Fitting a nanobody to a greasy, positively charged patch on Hypp6079

This site on the Hypp6079 protein posed a mixed chemical problem. Its helices carried valine and leucine side chains among lysines and an arginine, and beside them ran a short loop with a glycine, where the backbone lay open to contact. A binder had to cover the greasy parts while accommodating the charges and polar groups around them.

The target sequence: MSKRLHRHADCLRVLSKANPKLRKAILSSVPNDLLKSICDCSHNVLSGNIRLTPGQKRGLSRHKNTLRQLSNKKIPLSRKRRTLIQKGGFLSLLLSPIISAITSLFGGRK

The starting nanobody: QVQLVESGGGLVQAEGSLRLSCLVSGDNTSLWNVGWYRQAPGKQREFVARIILFDDTEYADSVRGRFTISKDNSKKTLYLQMGSLQPEDTAVYYCRLNQGGTYWGQGTQVTVSS

Modelled complex:
């Protein structure tokens, strides 16, 4: 897990539990560094760095194209912000296992 | 808890073909973030190909277009179809799984004669 994920862990926790109105407000105003942390979450999930339950995999599979977009470094952050604002209903599915992994990784060194 | 067993290596002439298999066993294991690495004598182990979450495939540039990675979930088996083989493809090929932890197989030797 990156220093960026640590730096934003509290905001990611808030975002994962936010209702749609609050989520859109947060996503509209957050700095690029937080946006990059959400993109890091997508990359870690797709690359197998995060343990997922079968239910988490199934839930995330409905959003695989968005996860691919967030993980693609060639796509500008402004487009990713727009996508997250419009299609951000999956964020709790993405962020939950990441938040759990942050806690677990501090118990052991990589 | 997770075991990877490679097979299908052997001696083949240049321009030939070979198919490697990797049997993945262990509880609650599914075939994602599984792939192939190789190590030639005197060289570092290098990435060849992998299947990541949602079945996207990734290939090293040196094998793109010649090698095809695939899987059979019911048999818990990962495959590497190697075509247009060249002497520089000679290596021990290793199966790797990374799902919050990394597991390696023992390797299978591929030797391509000129």

Residues are numbered sequentially along each chain, with no antibody numbering scheme. All the structures and binding effects described here came from computer prediction, not from laboratory measurement.

At the start, the binder's CDR2 loop lay against the helices, with L53 touching the target's V45, L46 and K57 and forming a backbone hydrogen bond with L46. CDR1 and CDR3 met the target around S47, G48 and N49. Each step tested one mutation on the best design so far.

The first step was D56S, in CDR2, where the aspartate formed a salt bridge with the target's R68. The predicted hold on the target loosened, and the aspartate stayed. The variant had no reliable bound structure, but serine is short and neutral, so losing the charge pair was a likely cause.

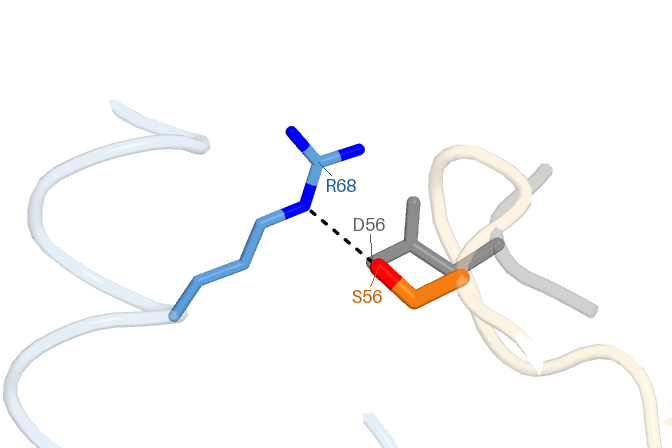
D56S beside the target's R68, with the old side chain in gray, the new one in orange and target residues in blue. In every panel, a dashed line is a polar contact in that particular model; the discussion ignores those that don't recur across predictions.

Next came N98G, in CDR3, at an asparagine that hydrogen-bonded to the target's N49. The computed outcome was negative for binding, and the mutation was dropped. No dependable pose emerged. Glycine has no side chain to offer N49, and it may also have made the loop floppier.

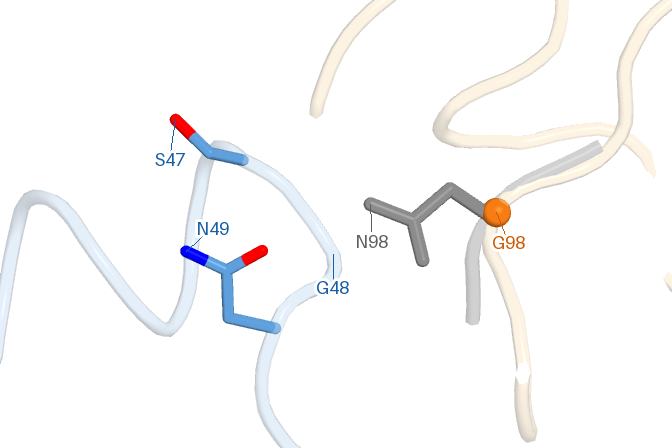
N98G laid onto the earlier design's pose, with the target's S47, G48 and N49.

N98K put a lysine in place of the same asparagine and its bond to the target's N49. Predicted affinity went up, making this the best design so far. Lysine kept the hydrogen bond and also packed against N49, while the binder's N33 gained a hydrogen bond to the backbone of the target's S47. A longer side chain with a polar tip apparently supplied both bonding and surface contact.

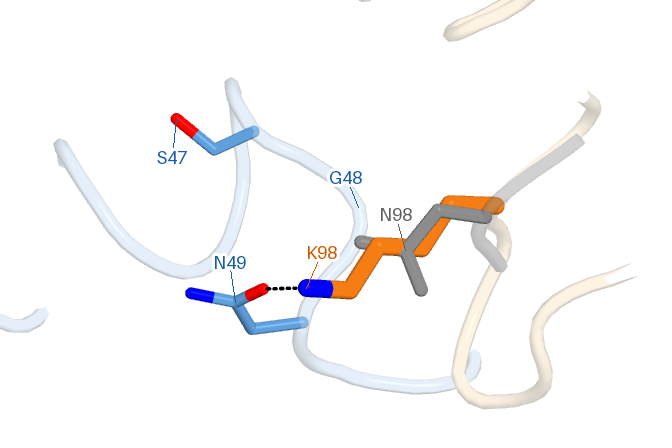
N98K beside the target's S47, G48 and N49.

G100W changed a CDR3 glycine whose backbone hydrogen-bonded to that of the target's G48. Modelled binding was far worse, so the glycine remained. The variant could not be placed with confidence. Two backbones this close probably left no room for an indole ring, or the loop needed a shape that glycine adopts most easily.

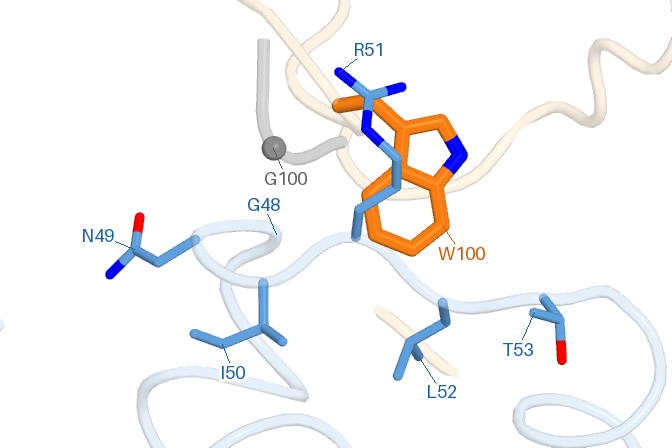
G100W laid onto the earlier design's pose, with the target's G48 through T53.

K98H replaced the lysine that bonded to and leaned on the target's N49. The predicted grip was about the same, and lysine was retained. Histidine made both contacts and added packing against the target's G48, though the bond from the binder's N33 to the target's S47 disappeared. Position 98 seemed to accept different polar side chains, provided they could both bond and pack.

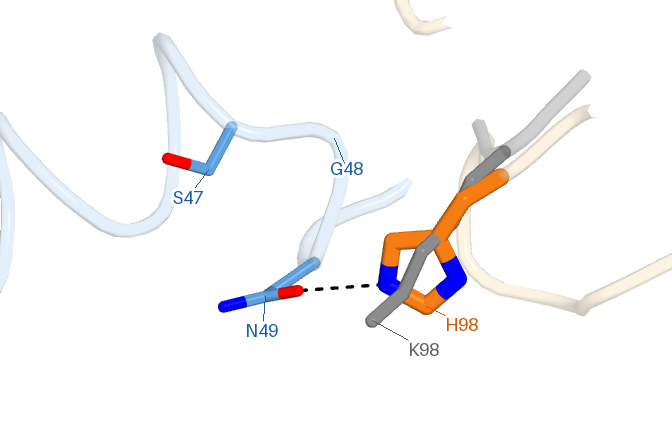
K98H beside the target's S47, G48 and N49.

N33R altered a CDR1 asparagine that rested on the target's S47 and G48 and bonded to the S47 backbone. The computed effect on binding was strongly negative, and the mutation was discarded. There was no trustworthy pose to inspect, but a long, charged arginine was plausibly too much for a spot so near the target's main chain.

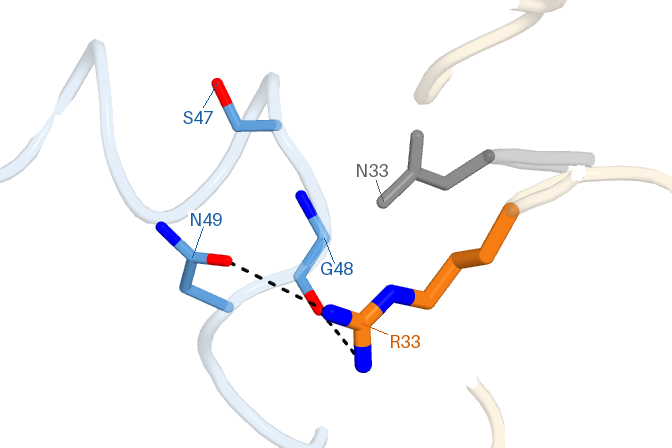
N33R beside the target's S47, G48 and N49.

D56E lengthened the binder's salt-bridge partner for the target's R68 by one carbon. Predicted affinity fell steeply, and aspartate stayed. The variant had no convincing bound structure. Since glutamate carries the same charge, the result suggested that the exact reach of the acid mattered too.

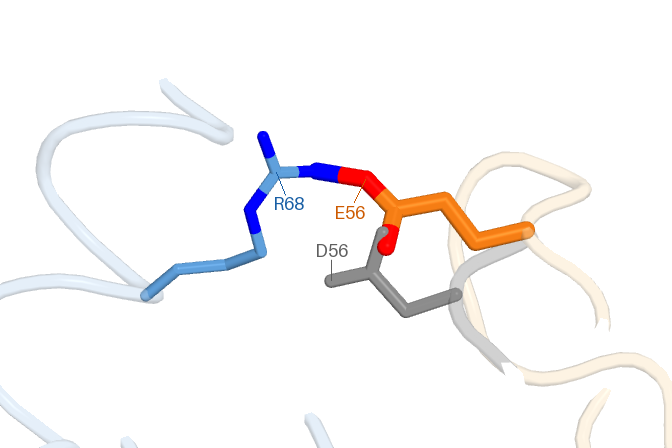
D56E beside the target's R68.

W32Y exchanged one aromatic for another in CDR1, where the tryptophan lay against the target's G48 and K57. The variant was predicted to bind better and became the best design so far. Tyrosine packed against K57 alone, so the contacts did not explain the gain. The smaller ring may simply have fitted more comfortably.

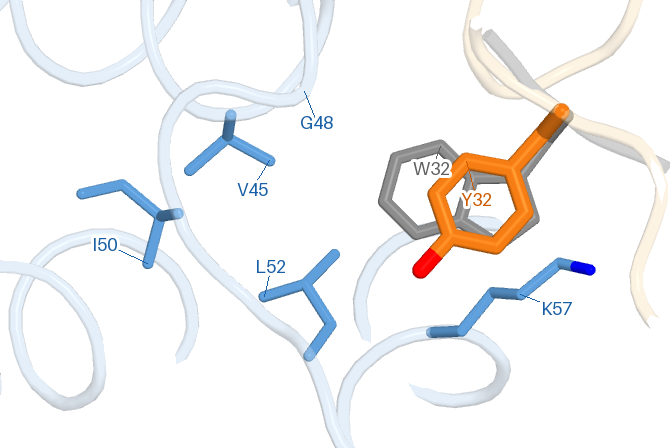
W32Y among the target's V45, G48, I50, L52 and K57.

F54M changed a CDR2 phenylalanine that sat against the target's L46, L60, S61 and K64, with its backbone hydrogen-bonded to R68. The modelled hold became much looser, and phenylalanine was kept. No reliable pose was found. Methionine is hydrophobic too, but its flexible chain probably could not fill this surface as a flat, rigid ring did.

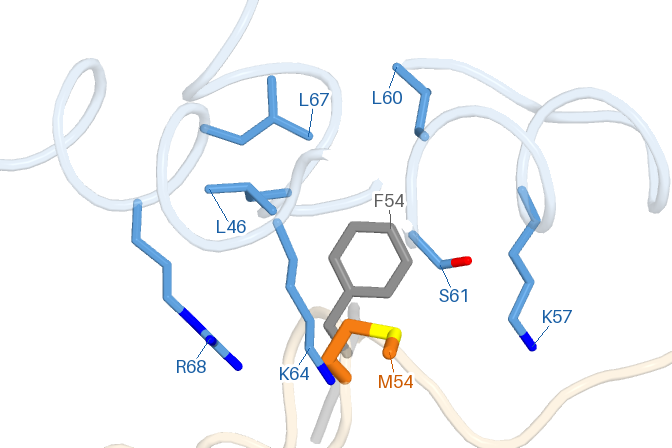
F54M laid onto the earlier design's pose, with the target's L46, K57, L60, S61, K64, L67 and R68.

N28D put an acid at a CDR1 position that had no consistent contact with the target. The computed outcome was essentially flat, and the mutation was not carried forward. The aspartate did form a salt bridge with the target's R51. At the exposed rim of an interface, such a pair may gain little over the water that already surrounds both charges.

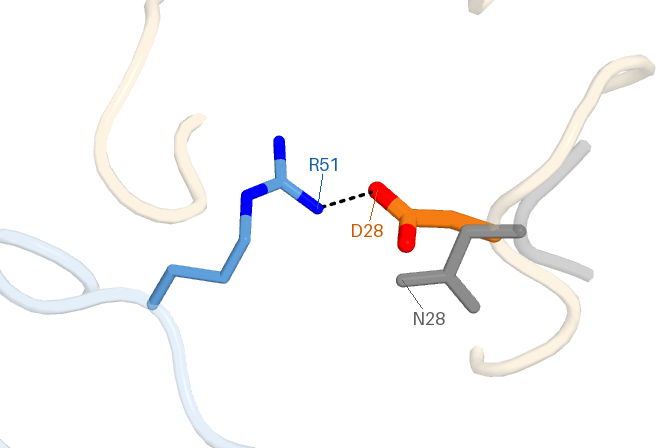
N28D beside the target's R51.

N33D swapped amide for carboxylate at the binder residue resting on the target's S47 and G48. Predicted affinity dropped sharply, so asparagine stayed. The variant gave no dependable pose. Aspartate is nearly the same size, which pointed to the cost of burying a charge, an explanation that also fitted arginine.

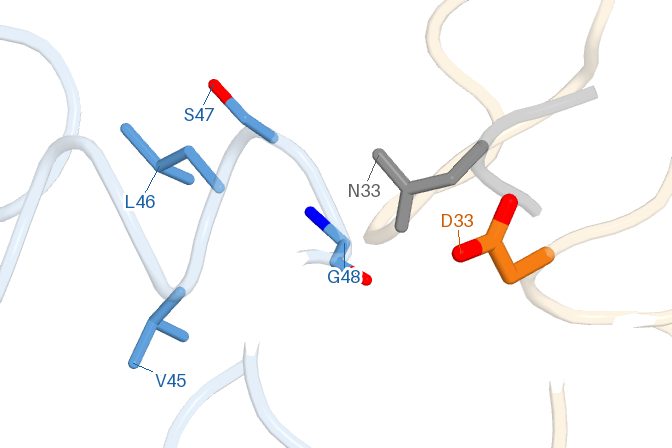
N33D beside the target's V45, L46, S47 and G48.

Q99H changed a CDR3 glutamine that only grazed the target's G48 and R51. Modelled binding was about equivalent, and glutamine remained. Histidine brushed the same two residues just as lightly, apparently giving the target nothing new to hold.

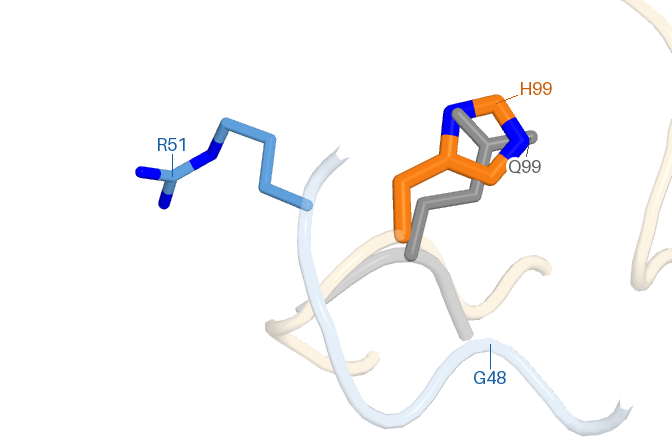
Q99H beside the target's G48 and R51.

F54Q placed a polar amide where the binder's ring covered the target's L46, L60, S61 and K64. The predicted hold was far looser, and the mutation was rejected. Again the bound structure was uncertain. Glutamine is a poor partner for leucines, and like methionine it lacks the ring that this patch seemed to need.

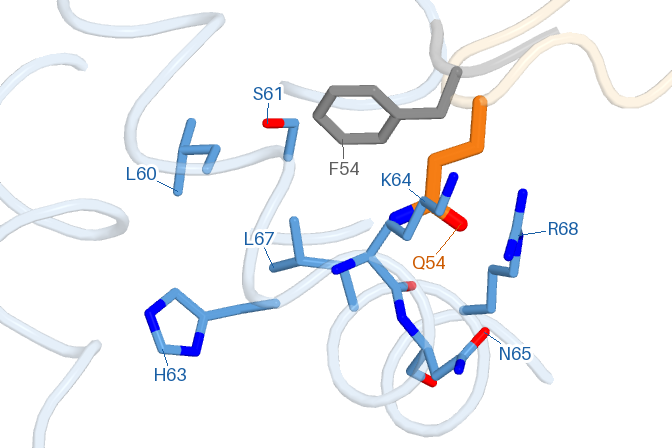
F54Q laid onto the earlier design's pose, with the target's L60, S61, H63, K64, N65, L67 and R68.

D56Q put a neutral amide in place of the aspartate, which by now both packed and paired with the target's R68. The computed result was unfavorable for binding, so aspartate stayed. Glutamine made only glancing contact with R68, and the salt bridge was gone. Together with serine and glutamate, this implied a need for both negative charge and short reach.

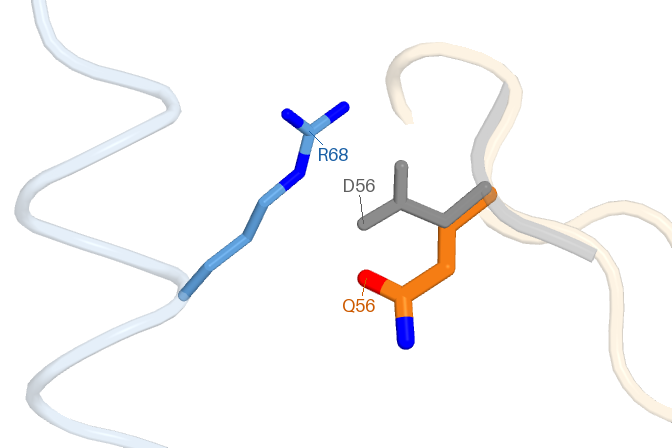
D56Q beside the target's R68.

Q99N shortened the binder glutamine that skimmed the target's G48 and R51. Predicted affinity rose, and this became the best design so far. Asparagine packed against R51 and hydrogen-bonded to the backbone of the target's L52. Elsewhere, the binder's F54 reached the target's L67, and its K98 shifted its packing from N49 to G48. The shorter amide probably placed its polar groups where neither glutamine nor histidine had.

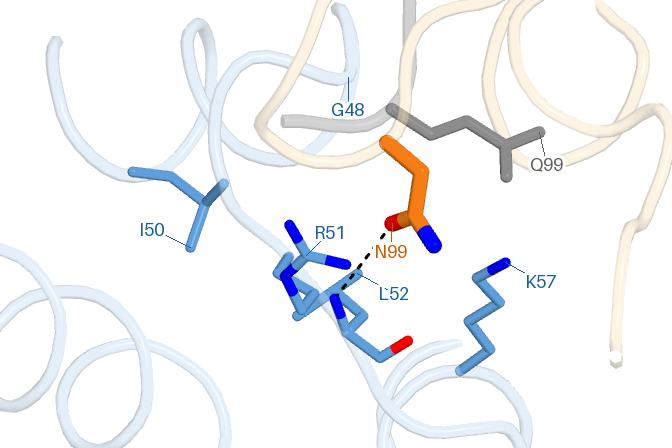
Q99N among the target's G48, I50, R51, L52 and K57.

R50W replaced a binder arginine at the start of CDR2 that made only faint contact with the target's S47. Modelled binding was worse, and arginine was retained. Tryptophan touched S47 just as faintly, so the contacts left the loss unexplained.

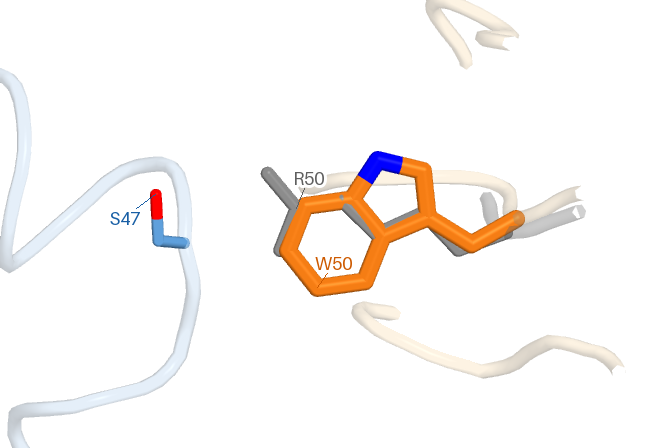
R50W beside the target's S47.

N33V changed the CDR1 asparagine, which at this point lay on the target's G48 and hydrogen-bonded to its backbone. The predicted hold tightened, giving a new best design so far. Valine gave up the bond and packed against both S47 and G48. The binder's Y32 gained contact with the target's L52, while F54 lost its contact with L67. Set beside arginine and aspartate, valine suggested that a compact, uncharged fit mattered more here than a hydrogen bond.

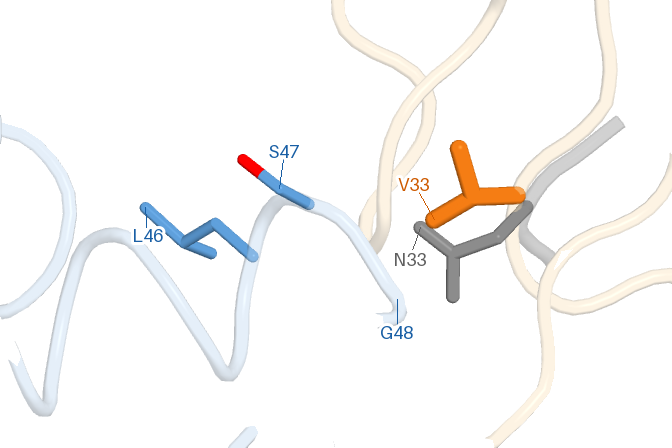
N33V beside the target's L46, S47 and G48.

Y32H replaced a binder tyrosine that now bonded to the backbones of the target's V45 and I50 and packed against G48, L52 and K57. The computed effect on binding was roughly neutral, and tyrosine stayed. Histidine kept only the L52 contact, while the binder's N99 regained packing against the target's R51. The contacts did not explain why so much could be lost so cheaply, though both rings are smaller than the original tryptophan.

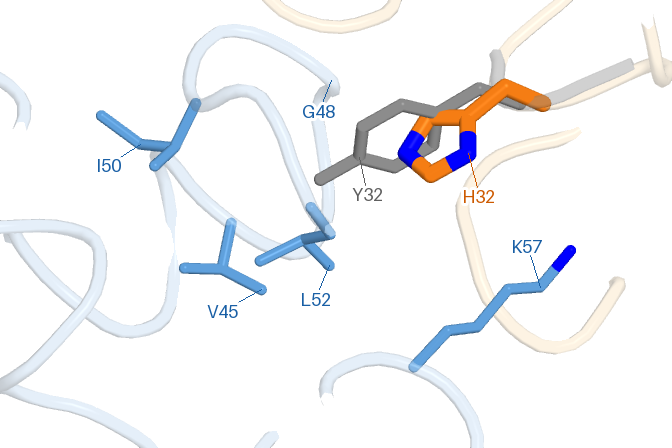
Y32H among the target's V45, G48, I50, L52 and K57.

The best design overall carried W32Y + N33V + N98K + Q99N. It was predicted to bind far better than the starting nanobody, and its interface was modelled with confidence.

The final sequence: QVQLVESGGGLVQAEGSLRLSCLVSGDNTSLYVVGWYRQAPGKQREFVARIILFDDTEYADSVRGRFTISKDNSKKTLYLQMGSLQPEDTAVYYCRLKNGGTYWGQGTQVTVSS

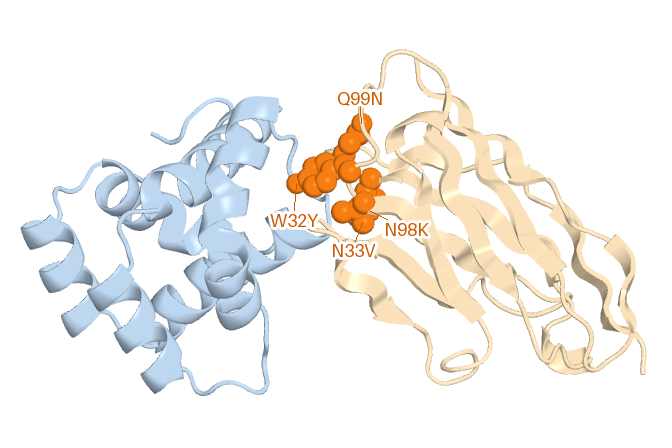
The whole final complex, with the target in pale blue, the binder in pale orange and the side chains that differ from the start as orange spheres.

On the target's helices, the predictions favored phenylalanine at binder position 54, covering L46, L60, S61 and K64, and aspartate at 56, paired with R68. The binder's I52 and L53 added hydrophobic contact with the target's L46, and its S30 bonded to K57, though none of these was varied.

Along the target's loop, the predictions favored a ring smaller than tryptophan at binder position 32, a compact neutral valine at 33, lysine or histidine at 98 to bond with N49, and glycine at 100 for the backbone pairing with G48. Asparagine was preferred at 99, although its contacts did not persist in the final model.

The changes to avoid, by these predictions, were a flexible chain at binder position 54, a neutral or longer residue at 56, either charge at 33, glycine at 98, and tryptophan at 50 or 100. An extra salt bridge at the rim brought no clear computed benefit, and the modelled gains came mostly from modest changes in size and fit around the target's loop.